Engineer: The target is a probable inosine/xanthosine triphosphatase from Bacillaceae: MKTVAVGTNNEAKIAAVRAVFSEKEYRIVSLEVPSGVSAQPLSDEETRLGAIGRAKRALEAAEADIGIGLEGGVTKIDGQWWLCNWGALADRNGVVVAAAGARLALPPDVGAGIEAGRELGDVMEAYTGRRNVRRKEGAVGVLTNGRVDRSAMFSHIVELLAGQYEWLCQNGSFHV

The starting minibinder is: MKRKLTEEDKELLKEAYLNSDDGTKFGNAVMILYFLYDVNEEEYIRILGDFLGDDSISSESIKAQVRAWAKYFAEKEKQ

Predicted starting complex, target first:
Amino acid sequence: MKTVAVGTNNEAKIAAVRAVFSEKEYRIVSLEVPSGVSAQPLSDEETRLGAIGRAKRALEAAEADIGIGLEGGVTKIDGQWWLCNWGALADRNGVVVAAAGARLALPPDVGAGIEAGRELGDVMEAYTGRRNVRRKEGAVGVLTNGRVDRSAMFSHIVELLAGQYEWLCQNGSFHV
Amino acid sequence: MKRKLTEEDKELLKEAYLNSDDGTKFGNAVMILYFLYDVNEEEYIRILGDFLGDDSISSESIKAQVRAWAKYFAEKEKQ
Repeated sequence: MKTVAVGTNNEAKIAAVRAVFSEKEYRIVSLEVPSGVSAQPLSDEETRLGAIGRAKRALEAAEADIGIGLEGGVTKIDGQWWLCNWGALADRNGVVVAAAGARLALPPDVGAGIEAGRELGDVMEAYTGRRNVRRKEGAVGVLTNGRVDRSAMFSHIVELLAGQYEWLCQNGSFHV
Repeated sequence: MKRKLTEEDKELLKEAYLNSDDGTKFGNAVMILYFLYDVNEEEYIRILGDFLGDDSISSESIKAQVRAWAKYFAEKEKQ
């Protein structure tokens, strides 16, 4: 049975991996490992590097067959702040795949908070007047009126990673 | 020079850890112990295991996480 190591103790991210990698086929472990980037990435590039860092460090630390990292951040496009998300999958053979998730333009008041150096979770709590937004529905849940929650957002990324990895194994590396 | 970790320090660090909602609080705890206190690996494992409070989490899992963070911090110091 192959082991999948998830590079965070975040429950929503772990659940997303379990939704895609069946525990009938995989042993899934989680470890809090460094991302190698800031606690809140401020660009797609930084967010992607964080996801890759978590995948690789989880793979190594757990001596797993597959490492997975999921990282949320914000990115600026044409002067406007956007929510962004990235995932990465790494294996023992040096394969690394990465995939981007949802992009949502942030309301101007939220973007102003980000510009001032505040973290998205804190800005969203102030914006909505609610506590624990980051742990519950997240910015994605608030800004989609509940149509997409954090679990759905992350599980979509994990599906992309799993599918890309399978495609590469079938088409890219081994024909013999 | 790193400080000696007193029982009062451990109590204060544990209280701060347990009251934190920050998703990075484990890494922050390792960073504080690594940079500020004279604590060896066996002590890290015992202290962080106590902070986690979940007896089902193995010593090997805690050790793997601590080693990942310690390696990361050592690499950053060389840059």

Analyst: Every structure and outcome here reflects a computed view of the interface, not a laboratory measurement.

Engineer: Does F26Y+Q65N+K71R+Y72N in the binder enhance predicted binding?

Analyst: No, it is greatly diminished, with no reliable placement on the target. In the starting binder, F26 rests against target E32, Q65 hydrogen-bonds to that residue's backbone, K71 forms a salt bridge with target E60, and Y72 covers target P34, G36 and R57. The shorter asparagines may not reach their partners, but no swap can be blamed individually.

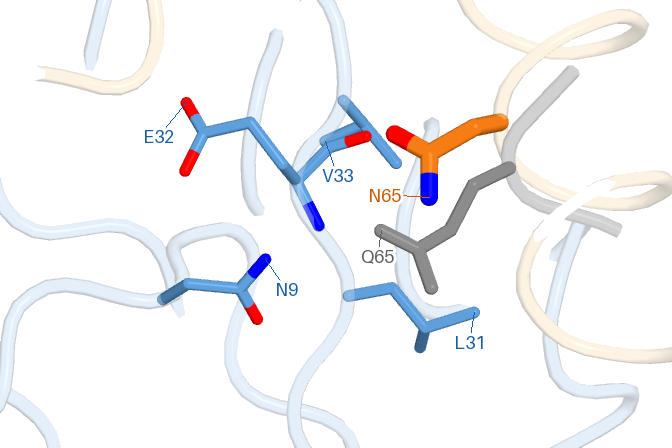
Q65N overlaid on the parent's pose, with the old side chain gray, the new one orange, and target N9, L31, E32 and V33 blue. These views use one predicted model apiece and draw its polar contacts as dashes; the discussion ignores those that don't recur across predictions.

Engineer: What is the expected outcome of F26M+A64L+Q65V+A68V relative to the parent sequence?

Analyst: Binding is likely much impaired, and the pose is uncertain. Binder A64 and A68 only graze the target, around its L31, V33, P34 and A61. Larger side chains might crowd that surface, and valine cannot supply the side-chain hydrogen bond of binder Q65.

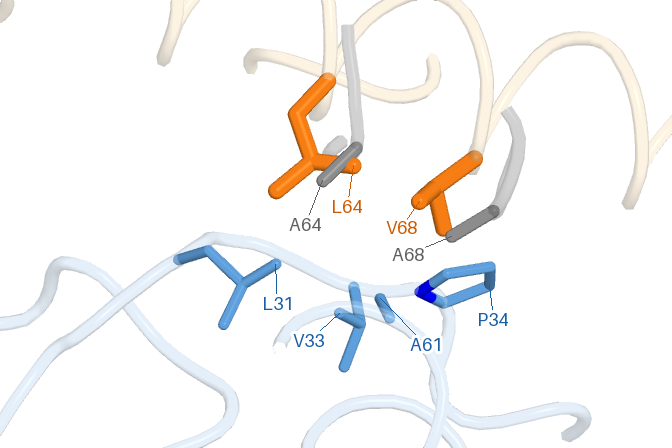
A68V and A64L beside target L31, V33, P34 and A61.

Engineer: Does D21Q+Q65N+A68L+K71R reduce binding?

Analyst: Yes, sharply in the prediction, leaving no dependable pose. Binder loop residue D21 only brushes target N132 and R135. The other swaps lie on helix 4, the main contact helix, where shortening a hydrogen-bond donor and enlarging an alanine could spoil the fit.

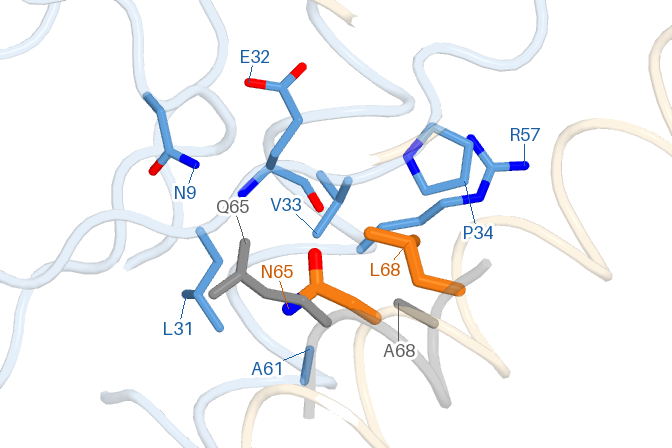
Q65N and A68L overlaid on the parent's pose near target L31, E32, V33 and P34.

Engineer: Is binding enhanced by F26Q+Q65P+W69R+K71H?

Analyst: No, predicted binding falls steeply, and no trustworthy complex emerges. Binder W69 normally hydrogen-bonds to the backbone of target E32 while lying against target V33 and P34. Arginine lacks its broad ring, and proline at binder position 65 may distort the helix.

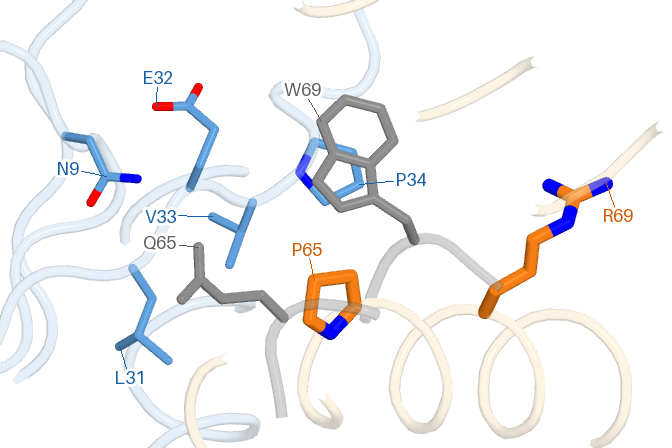
Q65P and W69R overlaid on the parent's pose beside target L31, E32, V33 and P34.

Engineer: What should we expect from Q65P+A68R+K71G+Y72R?

Analyst: Likely much weaker binding, without a settled pose. Proline and glycine both tend to destabilize helices, and the salt bridge to target E60 loses its lysine. Replacing binder Y72 with arginine could also put positive charge against target R57.

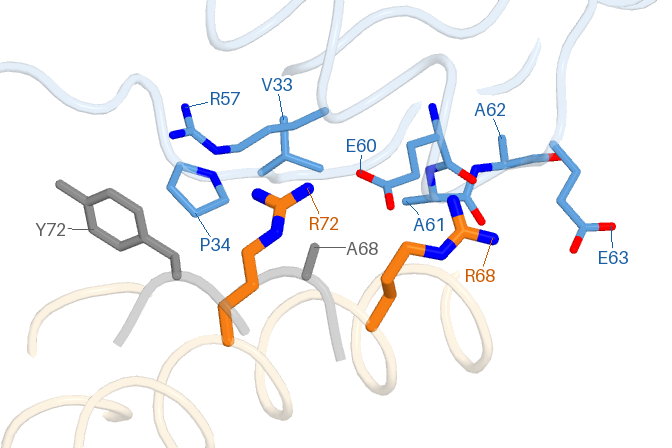
Y72R and A68R overlaid on the parent's pose near target P34, R57, E60 and A61.

Engineer: Does Q65S alone reduce binding?

Analyst: No, it increases predicted binding, and this becomes the parent sequence. Serine keeps the hydrogen bond to the backbone of target E32 and packs against that residue instead of target L31. Binder I57 now meets target N9, and binder S61 hydrogen-bonds to the backbone of target S30. The smaller side chain seems to let the helix settle closer, although binder D54 also approaches the similarly charged target E11.

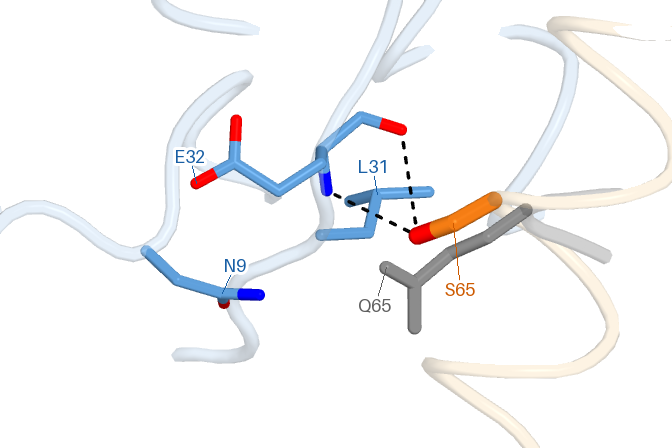
Q65S beside target N9, L31 and E32.

Engineer: Does S20D+A64G+S65G+A68I enhance binding?

Analyst: No, modelled binding is greatly diminished, and the placement is unreliable. Binder S20 has no lasting target contact, but A64 rests on target A61 and S65 bonds to target E32. Glycines remove both contacting side chains and may loosen the helix, while isoleucine may be too bulky.

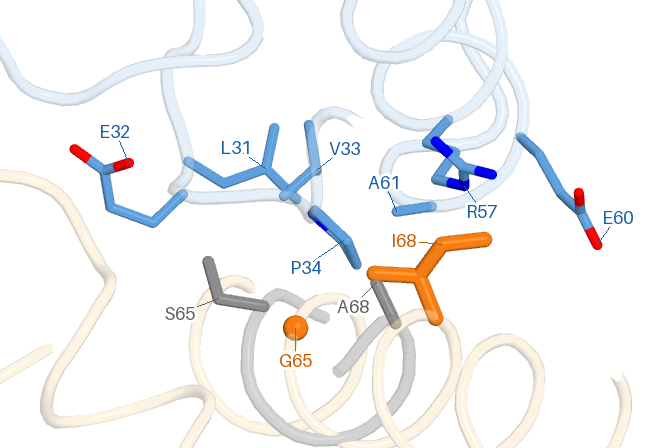
A68I and S65G near target E32, V33, P34 and A61.

Engineer: How is M31A+L36G+R46E+K78E expected to compare with the parent sequence?

Analyst: Binding is likely improved, and all four swaps carry forward. These positions, across helices 2, 3 and 4, make no steady target contact before or after. Binder D54 moves away from target E11, possibly easing repulsion, while binder S65 loses its packing against target E32. The contacts do not clearly explain the gain.

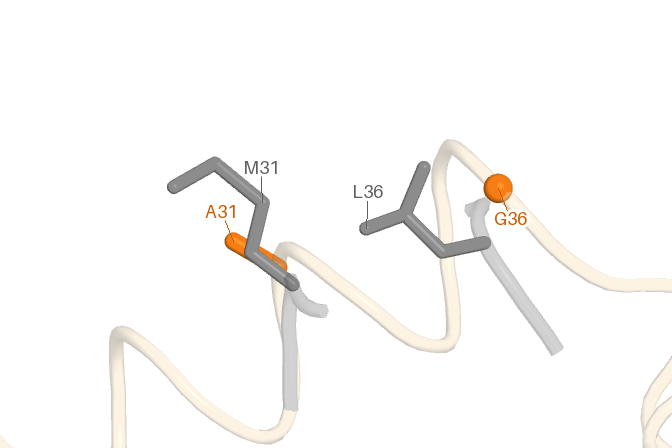
M31A and L36G, with no target residue near enough to draw.

Engineer: Does F35Y+E42D+L52I+R67K reduce binding?

Analyst: No, predicted binding increases, making this the parent sequence. None of these conservative swaps, on helices 2 to 4, involves a lasting target contact. Elsewhere, binder K71 adds packing against target E60, and S65 regains it against target E32. A subtle repositioning may help, even though binder D54 is again near target E11.

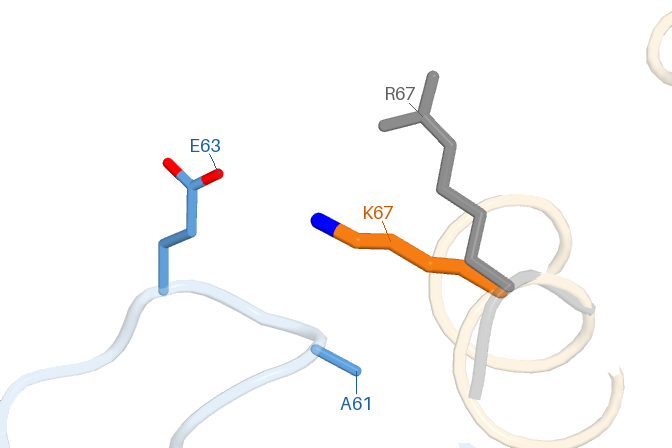
R67K with target A61 and E63.

Engineer: Is binding enhanced by F26L?

Analyst: No, it is predicted to be greatly diminished. Leucine at this helix 2 position still touches target E32, though binder S65 stops packing there. An improved design lost that same packing, so it is a weak explanation. Phenylalanine's larger, flat ring may support the interface in a way leucine cannot.

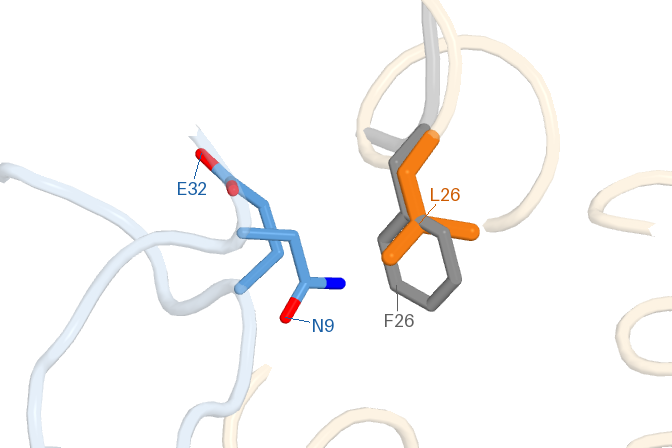
F26L beside target N9 and E32.

Engineer: What is the expected result of I57Y+S61V+S65F+Y72V?

Analyst: Binding is likely severely impaired, with no convincing pose. Binder S61 and S65 lose the hydroxyls that can bond to the backbone of target S30 and E32. Tyrosine also adds bulk beside target N9, while valine offers less surface to target P34. Any of these could contribute.

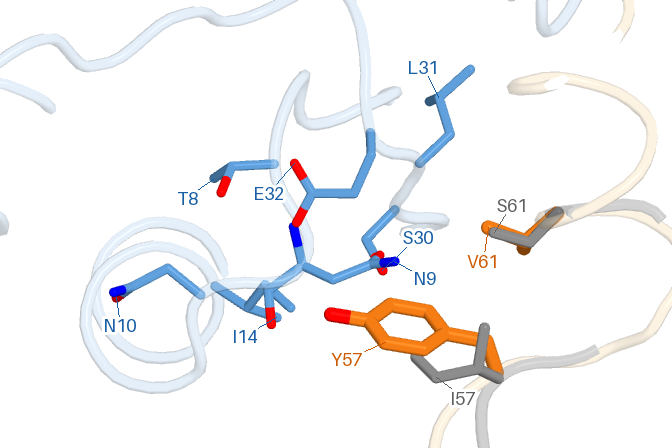
I57Y and S61V overlaid on the parent's pose near target N9, S30 and L31.

Engineer: Does F26R+S65D+W69Q+Y72F reduce binding?

Analyst: Yes, the predicted loss is large, and the binder's position is unresolved. The aromatic rings facing target E32, V33 and P34 from binder positions 26 and 69 are gone, and aspartate could repel target E32. The milder Y72F cannot be judged in this company.

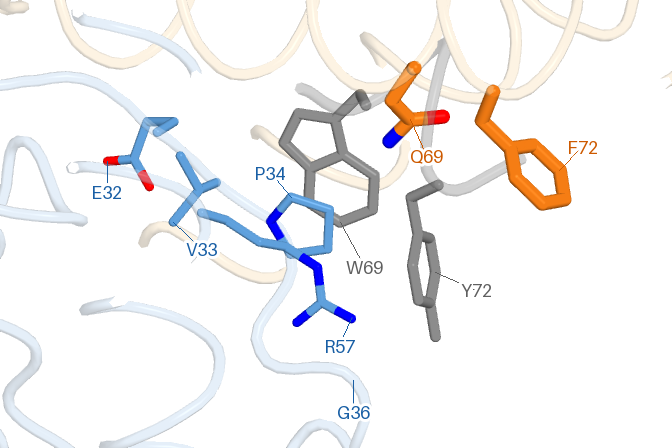
Y72F and W69Q overlaid on the parent's pose beside target E32, V33, P34, G36 and R57.

Engineer: Does the reversal S65Q enhance binding?

Analyst: No, predicted binding is diminished. Glutamine keeps the backbone bond to target E32, touches target L31 and adds a hydrogen bond to target N9. Binder D21 and D54 even move away from like charges on target E119 and E11. However, binder I57 loses its packing on target N9, suggesting that serine's close fit matters more than those apparent gains.

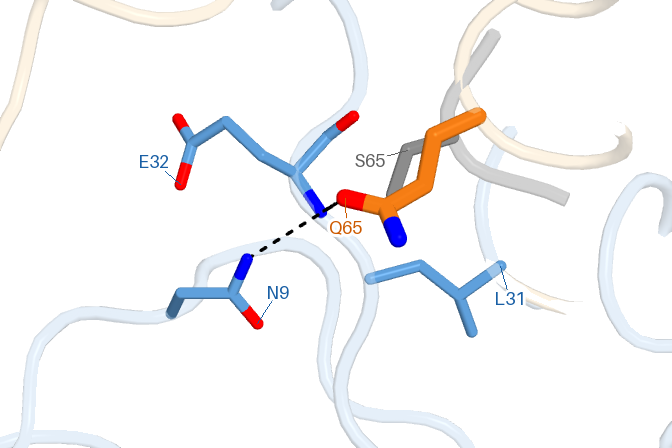
S65Q beside target N9, L31 and E32.

Engineer: How should W69A fare against the parent sequence?

Analyst: Binding is likely much impaired. Alanine only skims target P34, giving up the backbone bond to target E32 and the packing on target V33. Binder K71 also loses its packing on target E60, and a new contact between binder T24 and target A39 does not compensate. Tryptophan probably suits this loop because it combines a broad nonpolar face with a hydrogen-bond donor.

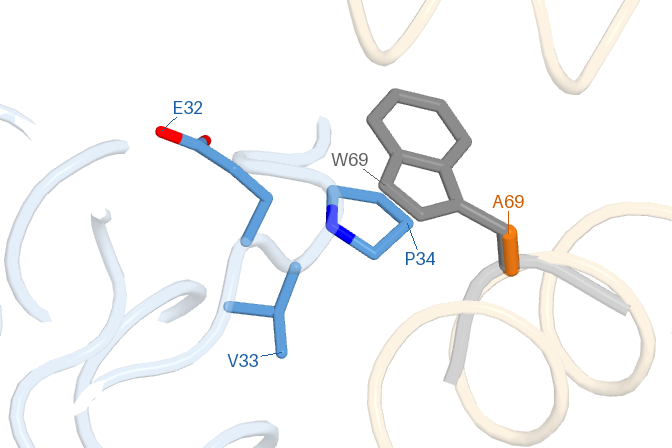
W69A beside target E32, V33 and P34.

Engineer: Does A64P+S65G+K71R+Y72W reduce binding?

Analyst: Yes, modelled binding drops heavily, with no reliable arrangement. Adjacent proline and glycine could disrupt helix 4 where it meets target A61 and E32. Arginine keeps the charge and tryptophan the aromatic character of the residues they replace, but their own effects are not isolated.

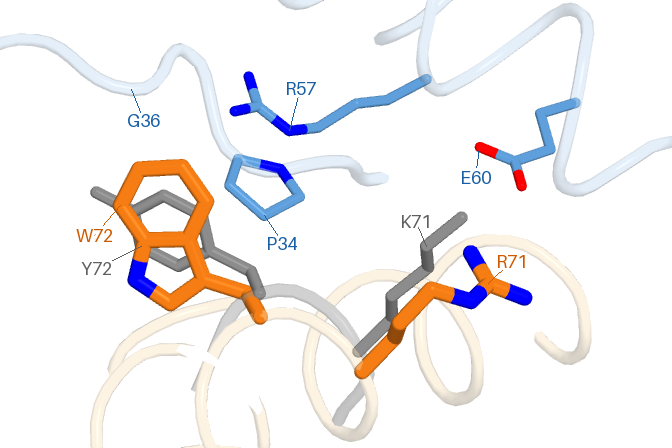
Y72W and K71R overlaid on the parent's pose near target P34, G36, R57 and E60.

Engineer: Is binding enhanced by S61K+A68H+W69M+K71R?

Analyst: No, it is predicted to be far weaker, and the pose is doubtful. Methionine cannot reproduce the hydrogen bond of binder W69. Lysine and histidine may also crowd target S30 and V33, where the parent sequence has small residues.

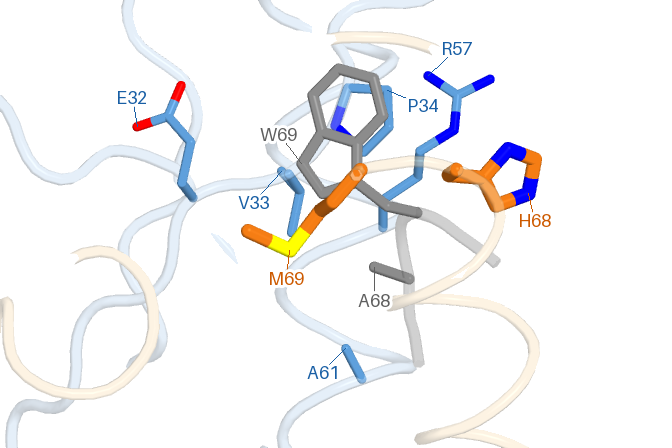
W69M and A68H near target E32, V33, P34, R57 and A61.

Engineer: Which design is best overall?

Analyst: The one carrying M31A+F35Y+L36G+E42D+R46E+L52I+Q65S+R67K+K78E. It is predicted to bind far better than the start, with a confidently modelled interface: MKRKLTEEDKELLKEAYLNSDDGTKFGNAVAILYYGYDVNEDEYIEILGDFIGDDSISSESIKASVKAWAKYFAEKEEQ

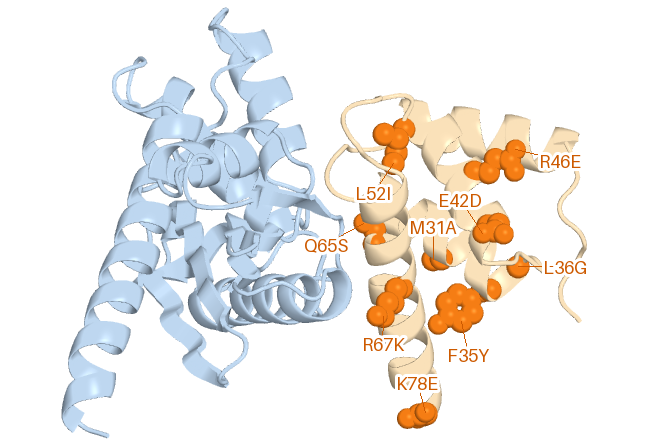
The final complex, with the target pale blue, the binder pale orange and side chains that differ from the start as orange spheres.

Engineer: What does this target want from a binder?

Analyst: The predictions favor an intact helix 4 lying along target S30 to P34 and hydrogen-bonding to its backbone. Single swaps give the clearest evidence on the binder: tryptophan over alanine at 69, phenylalanine over leucine at 26, and small, polar serine over glutamine at 65.

The favored design also pairs binder I57 with target N9, S61 with target S30, small A64 and A68 with target A61 and V33, positive K71 with target E60, and aromatic Y72 with target P34, G36 and R57. Those binder positions change only in groups, so their individual needs are less certain.

The predictions argue against removing the aromatic rings and, more tentatively, against bulk at the small positions or proline and glycine along the contact helix. Swaps away from the interface can help, while an extra hydrogen bond does not guarantee better predicted binding.